# Shaping a nanobody against a Bacteriovorax BON domain protein

A glutamate near the start of a helix marks one end of an acidic site on a BON domain-containing protein from Bacteriovorax. The site spans that helix, a strand and the loop beyond it. All structures and binding effects here are computational predictions, with no experimental measurements behind them.

Target sequence: MSERNIVIRSNEQVRKEIYKAVGEESGIDVHVHDGIVRLTGVVDTEESLDFIESTIRELPGVDDVENELTVKIVQ

Starting nanobody, numbered sequentially along its chain: QVQLQESGGGLVQAGGSLRLSCAASGGTISSYNMGWFRQAPGKEREFVAASRRSASITYYADSVRGRFTISRDNAKNTVYLEMNSLKPEDTAVYYCAAAPSRGGSLRRPENYDFWGQGTQVTVSS

Predicted starting complex, target first:
Amino acid sequence: MSERNIVIRSNEQVRKEIYKAVGEESGIDVHVHDGIVRLTGVVDTEESLDFIESTIRELPGVDDVENELTVKIVQ
Amino acid sequence: QVQLQESGGGLVQAGGSLRLSCAASGGTISSYNMGWFRQAPGKEREFVAASRRSASITYYADSVRGRFTISRDNAKNTVYLEMNSLKPEDTAVYYCAAAPSRGGSLRRPENYDFWGQGTQVTVSS
Repeated sequence: MSERNIVIRSNEQVRKEIYKAVGEESGIDVHVHDGIVRLTGVVDTEESLDFIESTIRELPGVDDVENELTVKIVQ
Repeated sequence: QVQLQESGGGLVQAGGSLRLSCAASGGTISSYNMGWFRQAPGKEREFVAASRRSASITYYADSVRGRFTISRDNAKNTVYLEMNSLKPEDTAVYYCAAAPSRGGSLRRPENYDFWGQGTQVTVSS
């Protein structure tokens, strides 16, 4: 019989998975500490901001997201 | 321009429950990120809970996580804060706030443009 899977992910492993999921050219900075993900940077739309966070929240090893992304001001 | 009116505050004994309502007019809540903040006498206003326009994305202060729930009813254009297992430390004026789609942390009050007048919650021991 298999035991329960306990998966422990390092901060760097989680960070790499985040960039894989959202795209490394996204222009966001990702900091990970003990399952808490902090996002900074500028995105084009609120829809992108929401999508990025919802995508990250689904990843293993992510317990919470501190979303500090801002939406580009267009004149 | 959206206007917000809180209701549902009152006096409750420790361990009790309350549900706060924040009715919006002049705009639809589906277009805003929504937050709840509170301020006790002699203290700074503190973050309680927030909901991005996508209601599946919510945030809670550590002090209320597991006890409070933010939710929306788009048909009634109303945001709720369901408060369970209330403690005397939860005594405060509770404010509803709305932020347009600019981004930024929903935990910071300076990122919200529209505020209600507040509703008093008092938790007796």

The binder's CDR2 lies against the helix, where R52 forms salt bridges with target E46 and E53. CDR3 hydrogen-bonds to the backbone of target L69 and V71, while binder R65 and R107 pair with target D64.

## Trial 1: I57A, Y59H, G104R

Binder I57 rests against target D50, E53 and S54, Y59 hydrogen-bonds to target E53, and G104 pairs backbones with target L69. The variant is predicted to perform worse than the parent sequence. No reliable pose emerges, so the cause stays open.

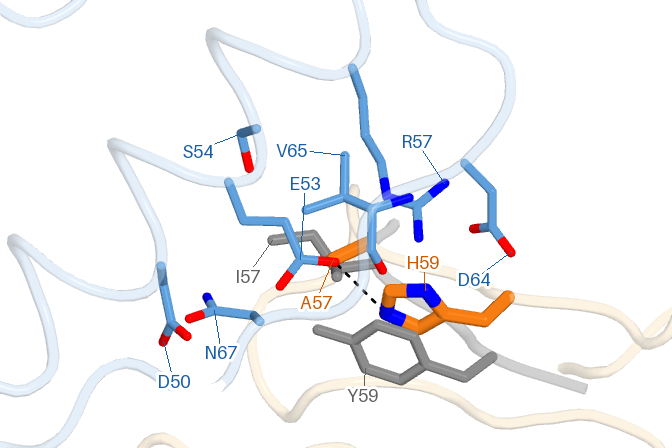
Y59H and I57A near target D50, E53 and S54, with old side chains gray, new ones orange and target residues blue. In every panel, a dashed line is a polar contact in that particular model; only those that persist from model to model count as bonds in the text.

## Trial 2: S101L, R102Y

Binder S101 touches target E46, and R102 bonds to the backbone of target V71. This variant shows a loss in predicted affinity. Its placement is uncertain, but removing a positive charge beside an acidic surface may contribute.

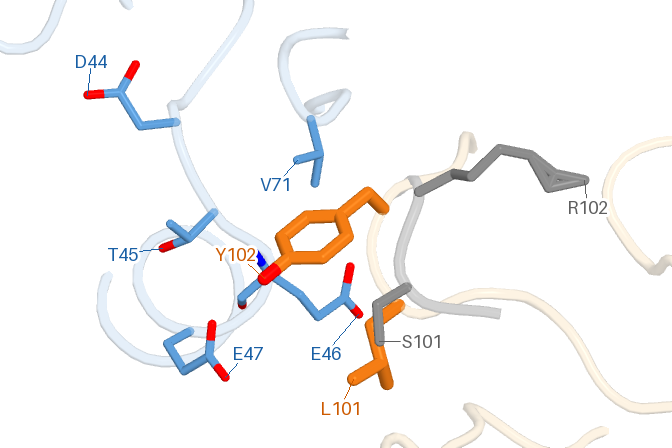
R102Y and S101L, overlaid on the parent pose, near target E46 and V71.

## Trial 3: R52N, R102L

Binder R52 bridges target E46 and E53 and leans on L49, while R102 bonds to target V71. The predicted outcome is a loss of affinity. No dependable pose results, and lost positive charge is again a plausible cause.

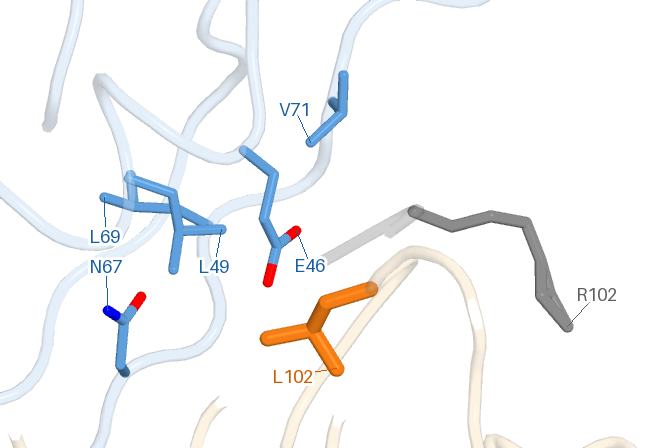
R102L, overlaid on the parent pose, near target E46, L49 and V71.

## Trial 4: Y59I, S101N, R107S

Binder Y59, S101 and R107 meet target E53, E46 and D64, respectively. These replacements reduce predicted affinity. The new contacts are unresolved, though isoleucine lacks tyrosine's hydroxyl and serine cannot form a salt bridge.

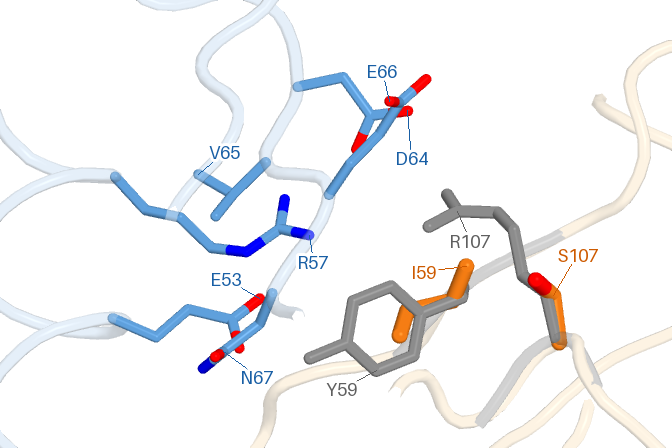
Y59I and R107S, overlaid on the parent pose, near target E53 and D64.

## Trial 5: S54I, A55G, P100A

Binder S54 grazes target D50, while A55 and P100 make no lasting contact. The variant is predicted to perform better than the parent sequence and takes its place.

I54 now packs against target E46, G55 brushes D50, and A100 has no steady partner. Binder R102 trades its backbone bond to target V71 for packing on E46 and V71. Binder I57 stops packing on target D50, as does S101 on E46. Isoleucine may help by covering the nonpolar stem of the glutamate, although all three replacements arrive together.

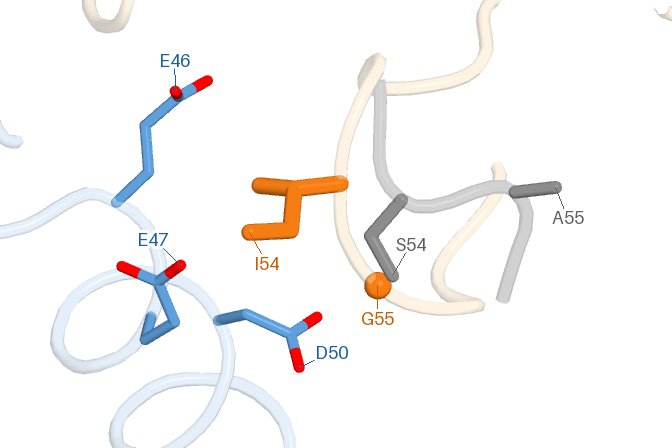
S54I and A55G near target E46, E47 and D50, with the old binder overlaid on the new pose.

## Trial 6: S56A, A99S

Binder S56 skims target D50, and A99 has no regular partner. This variant shows a gain in predicted affinity and becomes the parent sequence. Neither new residue adds a contact, but binder R102 recovers its backbone bond to target V71, suggesting an indirect effect on loop shape.

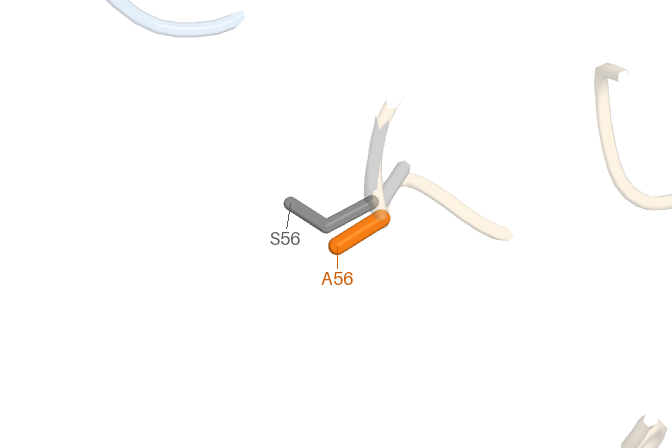
S56A, with no target residue near enough to draw.

## Trial 7: I54S, P109L

Binder I54 sits against target E46, while P109 makes no lasting contact. The predicted outcome is a loss of affinity.

The restored serine hydrogen-bonds to target D50, and L109 finds no partner. Binder I57 shifts from target S54 and R57 to D50, and R102 stops packing on E46. The new hydrogen bond may not repay the lost packing, though P109L could also matter.

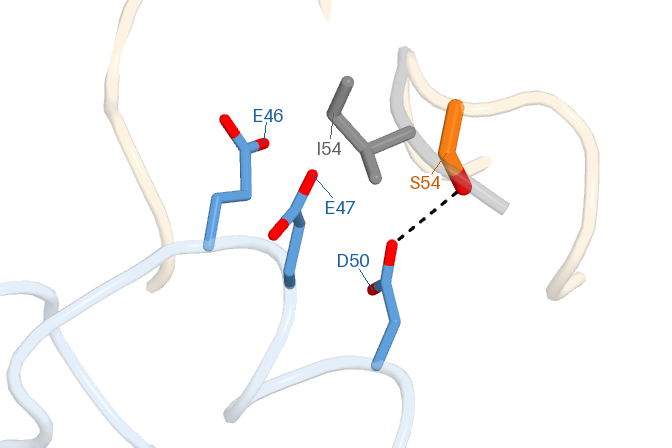
I54S near target E46, E47 and D50.

## Trial 8: R52K, R53P, G104S

In the parent sequence, R52 touches target L49 and bonds to the N67 backbone, R53 forms a salt bridge with target E46, and G104 bonds to target L69. These replacements greatly reduce predicted affinity. The pose is unresolved, but lysine offers fewer hydrogen-bonding options than arginine, and proline removes a charge while constraining the loop.

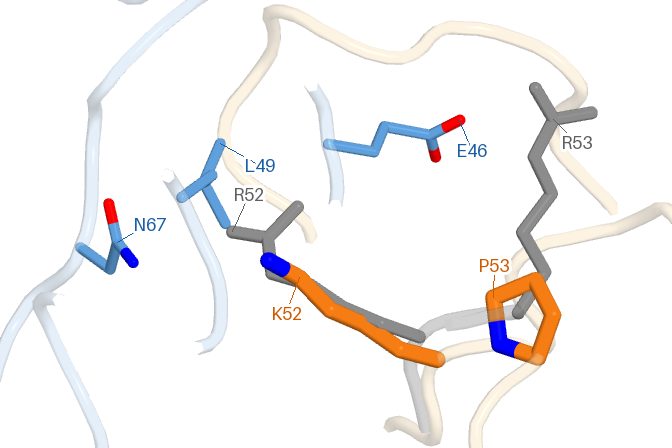
R52K and R53P, overlaid on the parent pose, near target E46, L49 and N67.

## Trial 9: I54S, A100V, S101R

Binder I54 packs against target E46, S101 only grazes it, and A100 has no steady partner. The variant is predicted to perform worse than the parent sequence.

Serine again bonds to target D50, while V100 and R101 add no contacts. Binder I57 loses its packing on target R57, as does R102 on E46. A second loss involving I54S strengthens the case for isoleucine without isolating it.

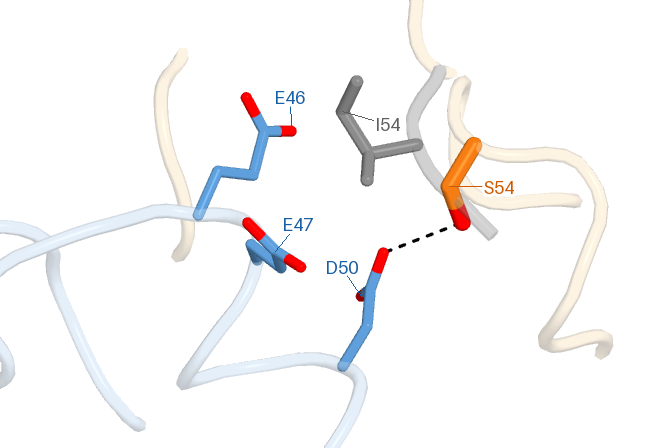
I54S beside target E46, E47 and D50.

## Trial 10: Y59R, G104Q

Binder Y59 both packs against and hydrogen-bonds to target E53, and G104 bonds to target L69. This variant shows a large loss in predicted affinity and cannot be placed reliably. Added positive charge seems insufficient when the aromatic ring and the glycine are both gone.

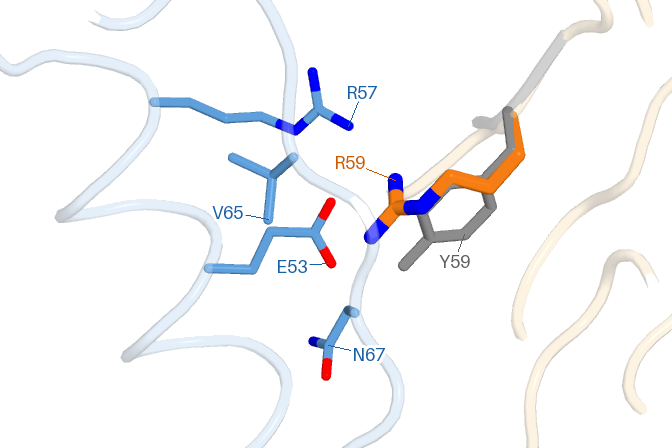
Y59R, overlaid on the parent pose, near target E53 and R57.

## Trial 11: R102K, G103D, G104D

Binder R102 forms a salt bridge with target E46 and a backbone bond with V71, packing on both. G103 skims target E46, L49, L69 and V71, and G104 bonds to L69. The predicted outcome is a large loss of affinity. No clear pose emerges, but the aspartates probably repel the acidic site and may crowd the backbone pairing.

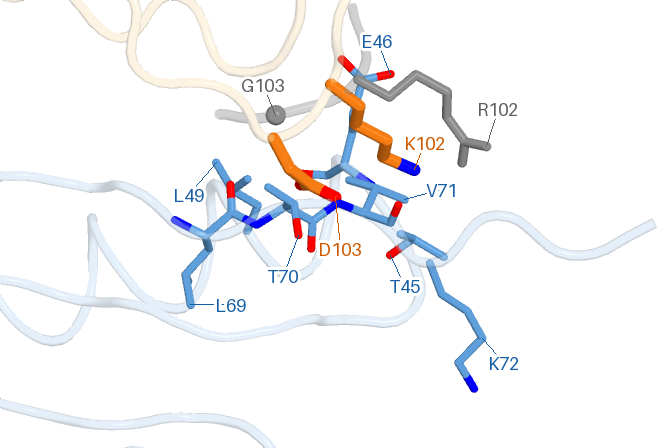
R102K and G103D, overlaid on the parent pose, near target E46, L69 and V71.

## Trial 12: N33D, S101R, Y112F

Binder S101 brushes target E46, while N33 in CDR1 and Y112 in CDR3 make no lasting contact. These replacements enhance predicted affinity and are carried into the parent sequence.

None of the new residues touches the target steadily. Binder R53 loses its salt bridge to target E46, and R102 its packing there. The contacts do not explain this gain.

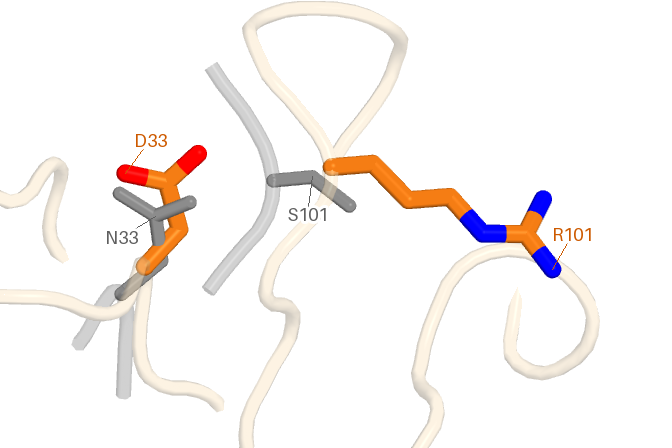
S101R and N33D, with no target residue near enough to draw.

## Trial 13: G55Y, R102E, G104A

Binder G55 grazes target D50, R102 holds target E46 and V71, and G104 bonds to target L69. The variant is predicted to perform far worse than the parent sequence. Its pose is uncertain, but E102 would face a like charge at target E46, and either glycine position may lack room for a side chain.

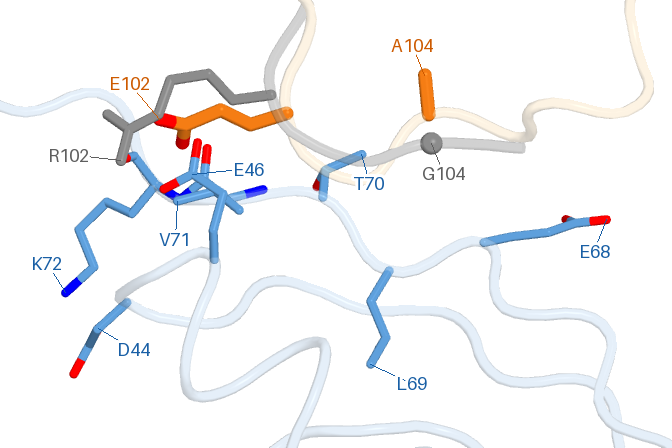
R102E and G104A, overlaid on the parent pose, near target E46, L69 and V71.

## Trial 14: R52N, Y59R, R108K

Binder R52 meets target L49 and N67, Y59 meets target E53, and R108 forms a salt bridge with target E68. This variant shows a large loss in predicted affinity, with no trustworthy pose. Asparagine may be too short to stand in for R52, and R59 may sit poorly near target R57.

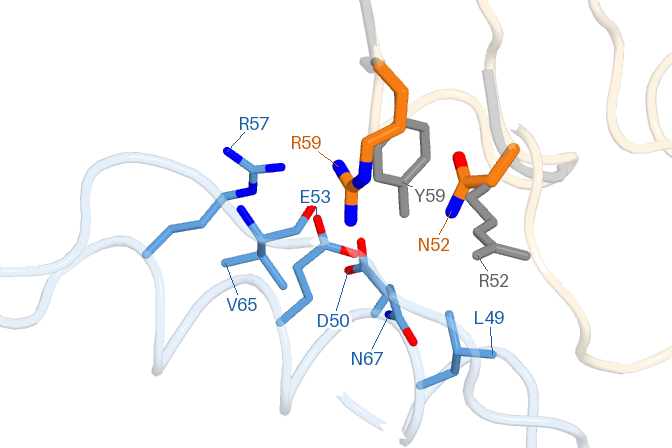
Y59R and R52N, overlaid on the parent pose, near target L49, E53, R57 and N67.

## Trial 15: R52K, I57P, R108G

Binder R52 contacts target L49 and N67, I57 lies on target E53, S54 and R57, and R108 pairs with target E68. The predicted outcome is a large loss of affinity. The new contacts are unknown, but proline may distort CDR2, and glycine cannot keep the salt bridge.

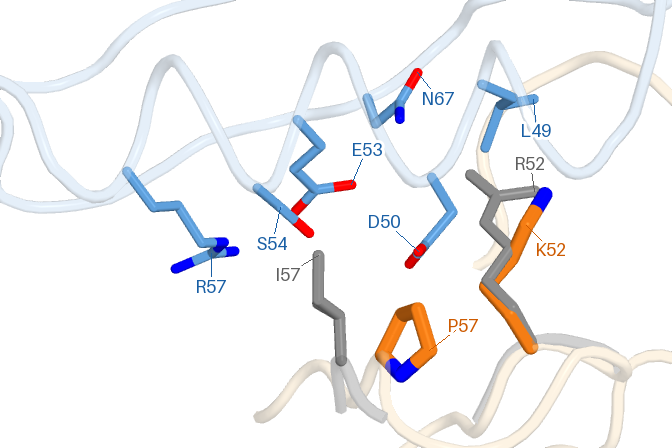
I57P and R52K, overlaid on the parent pose, near target L49, E53, S54 and R57.

## Trial 16: I54R, R107E, R108H

Binder I54 covers target E46 and E47, while R107 and R108 pair with target D64 and E68. These replacements sharply reduce predicted affinity and leave no dependable pose. E107 probably repels target D64, and a mostly neutral histidine would be a weak partner for E68.

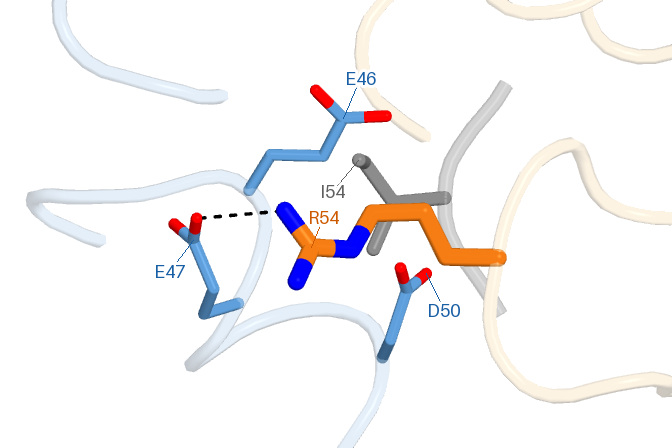
I54R near target E46, E47 and D50.

## Trial 17: G55V, A56G, S99G

Binder G55 and A56 lightly touch target D50, and S99 has no steady partner. The variant is predicted to perform far worse than the parent sequence and cannot be placed reliably. Such faint contacts do not explain the loss, though moving glycines around may alter loop shape.

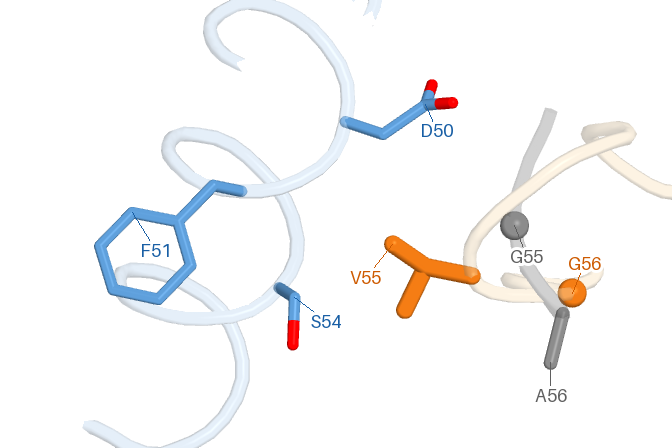
G55V and A56G near target D50, F51 and S54.

## Trial 18: I54Y, Y59K

Binder I54 rests on target E46 and E47, and Y59 bonds to target E53. This variant shows a large loss in predicted affinity. The pose is unresolved, but tyrosine may fit poorly at position 54, and lysine cannot reproduce the ring's packing at 59.

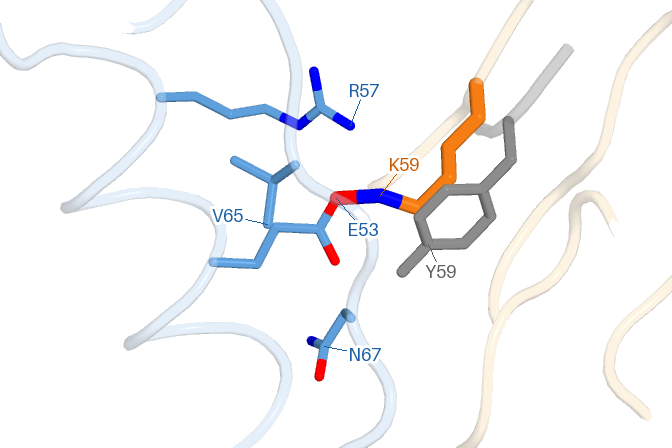
Y59K near target E53, R57, V65 and N67.

## The resulting design

The best design comes from trial 12 and carries N33D, S54I, A55G, S56A, A99S, P100A, S101R and Y112F. It is predicted to bind far better than the start, with moderate confidence in its modelled interface.

Final sequence: QVQLQESGGGLVQAGGSLRLSCAASGGTISSYDMGWFRQAPGKEREFVAASRRIGAITYYADSVRGRFTISRDNAKNTVYLEMNSLKPEDTAVYYCAASARRGGSLRRPENFDFWGQGTQVTVSS

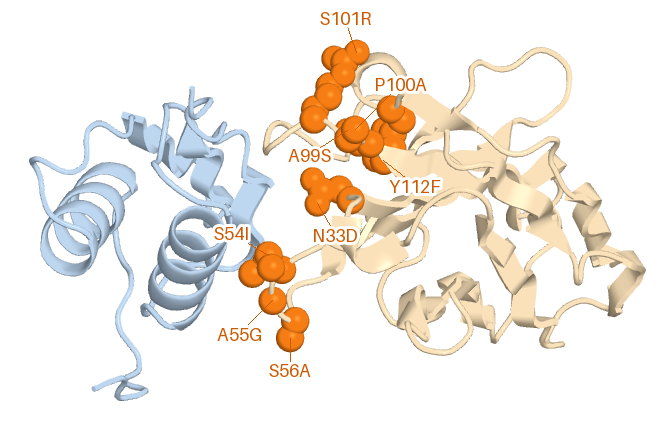
The whole final complex, with the target pale blue, the binder pale orange and side chains that differ from the start as orange spheres.

## What this target wants from a binder

The predictions favor arginines facing the target's acidic side chains: binder R102 at E46, R65 and R107 at D64, and R108 at E68, where binder S105 also packs. Binder D62 remains near target D64, a possible repulsion that no trial tests.

Along the helix, they favor hydrophobic packing, with binder I54 on target E46 and E47, and I57 on target E53, S54 and R57. Binder Y59 offers target E53 both a ring and a hydrogen bond, while the long R52 reaches target L49 and the N67 backbone. Small residues appear to suit binder positions 55 and 56, and glycine suits 104, where the backbone pairs with target L69.

The predictions disfavor removing the interface arginines, replacing Y59 or G104, putting proline in CDR2, and adding acidic residues at 102 to 104 or at 107. Every trial combines replacements, so each preference is an inference. All the predicted gains keep the main contact residues and change positions at or beyond the edge of the interface.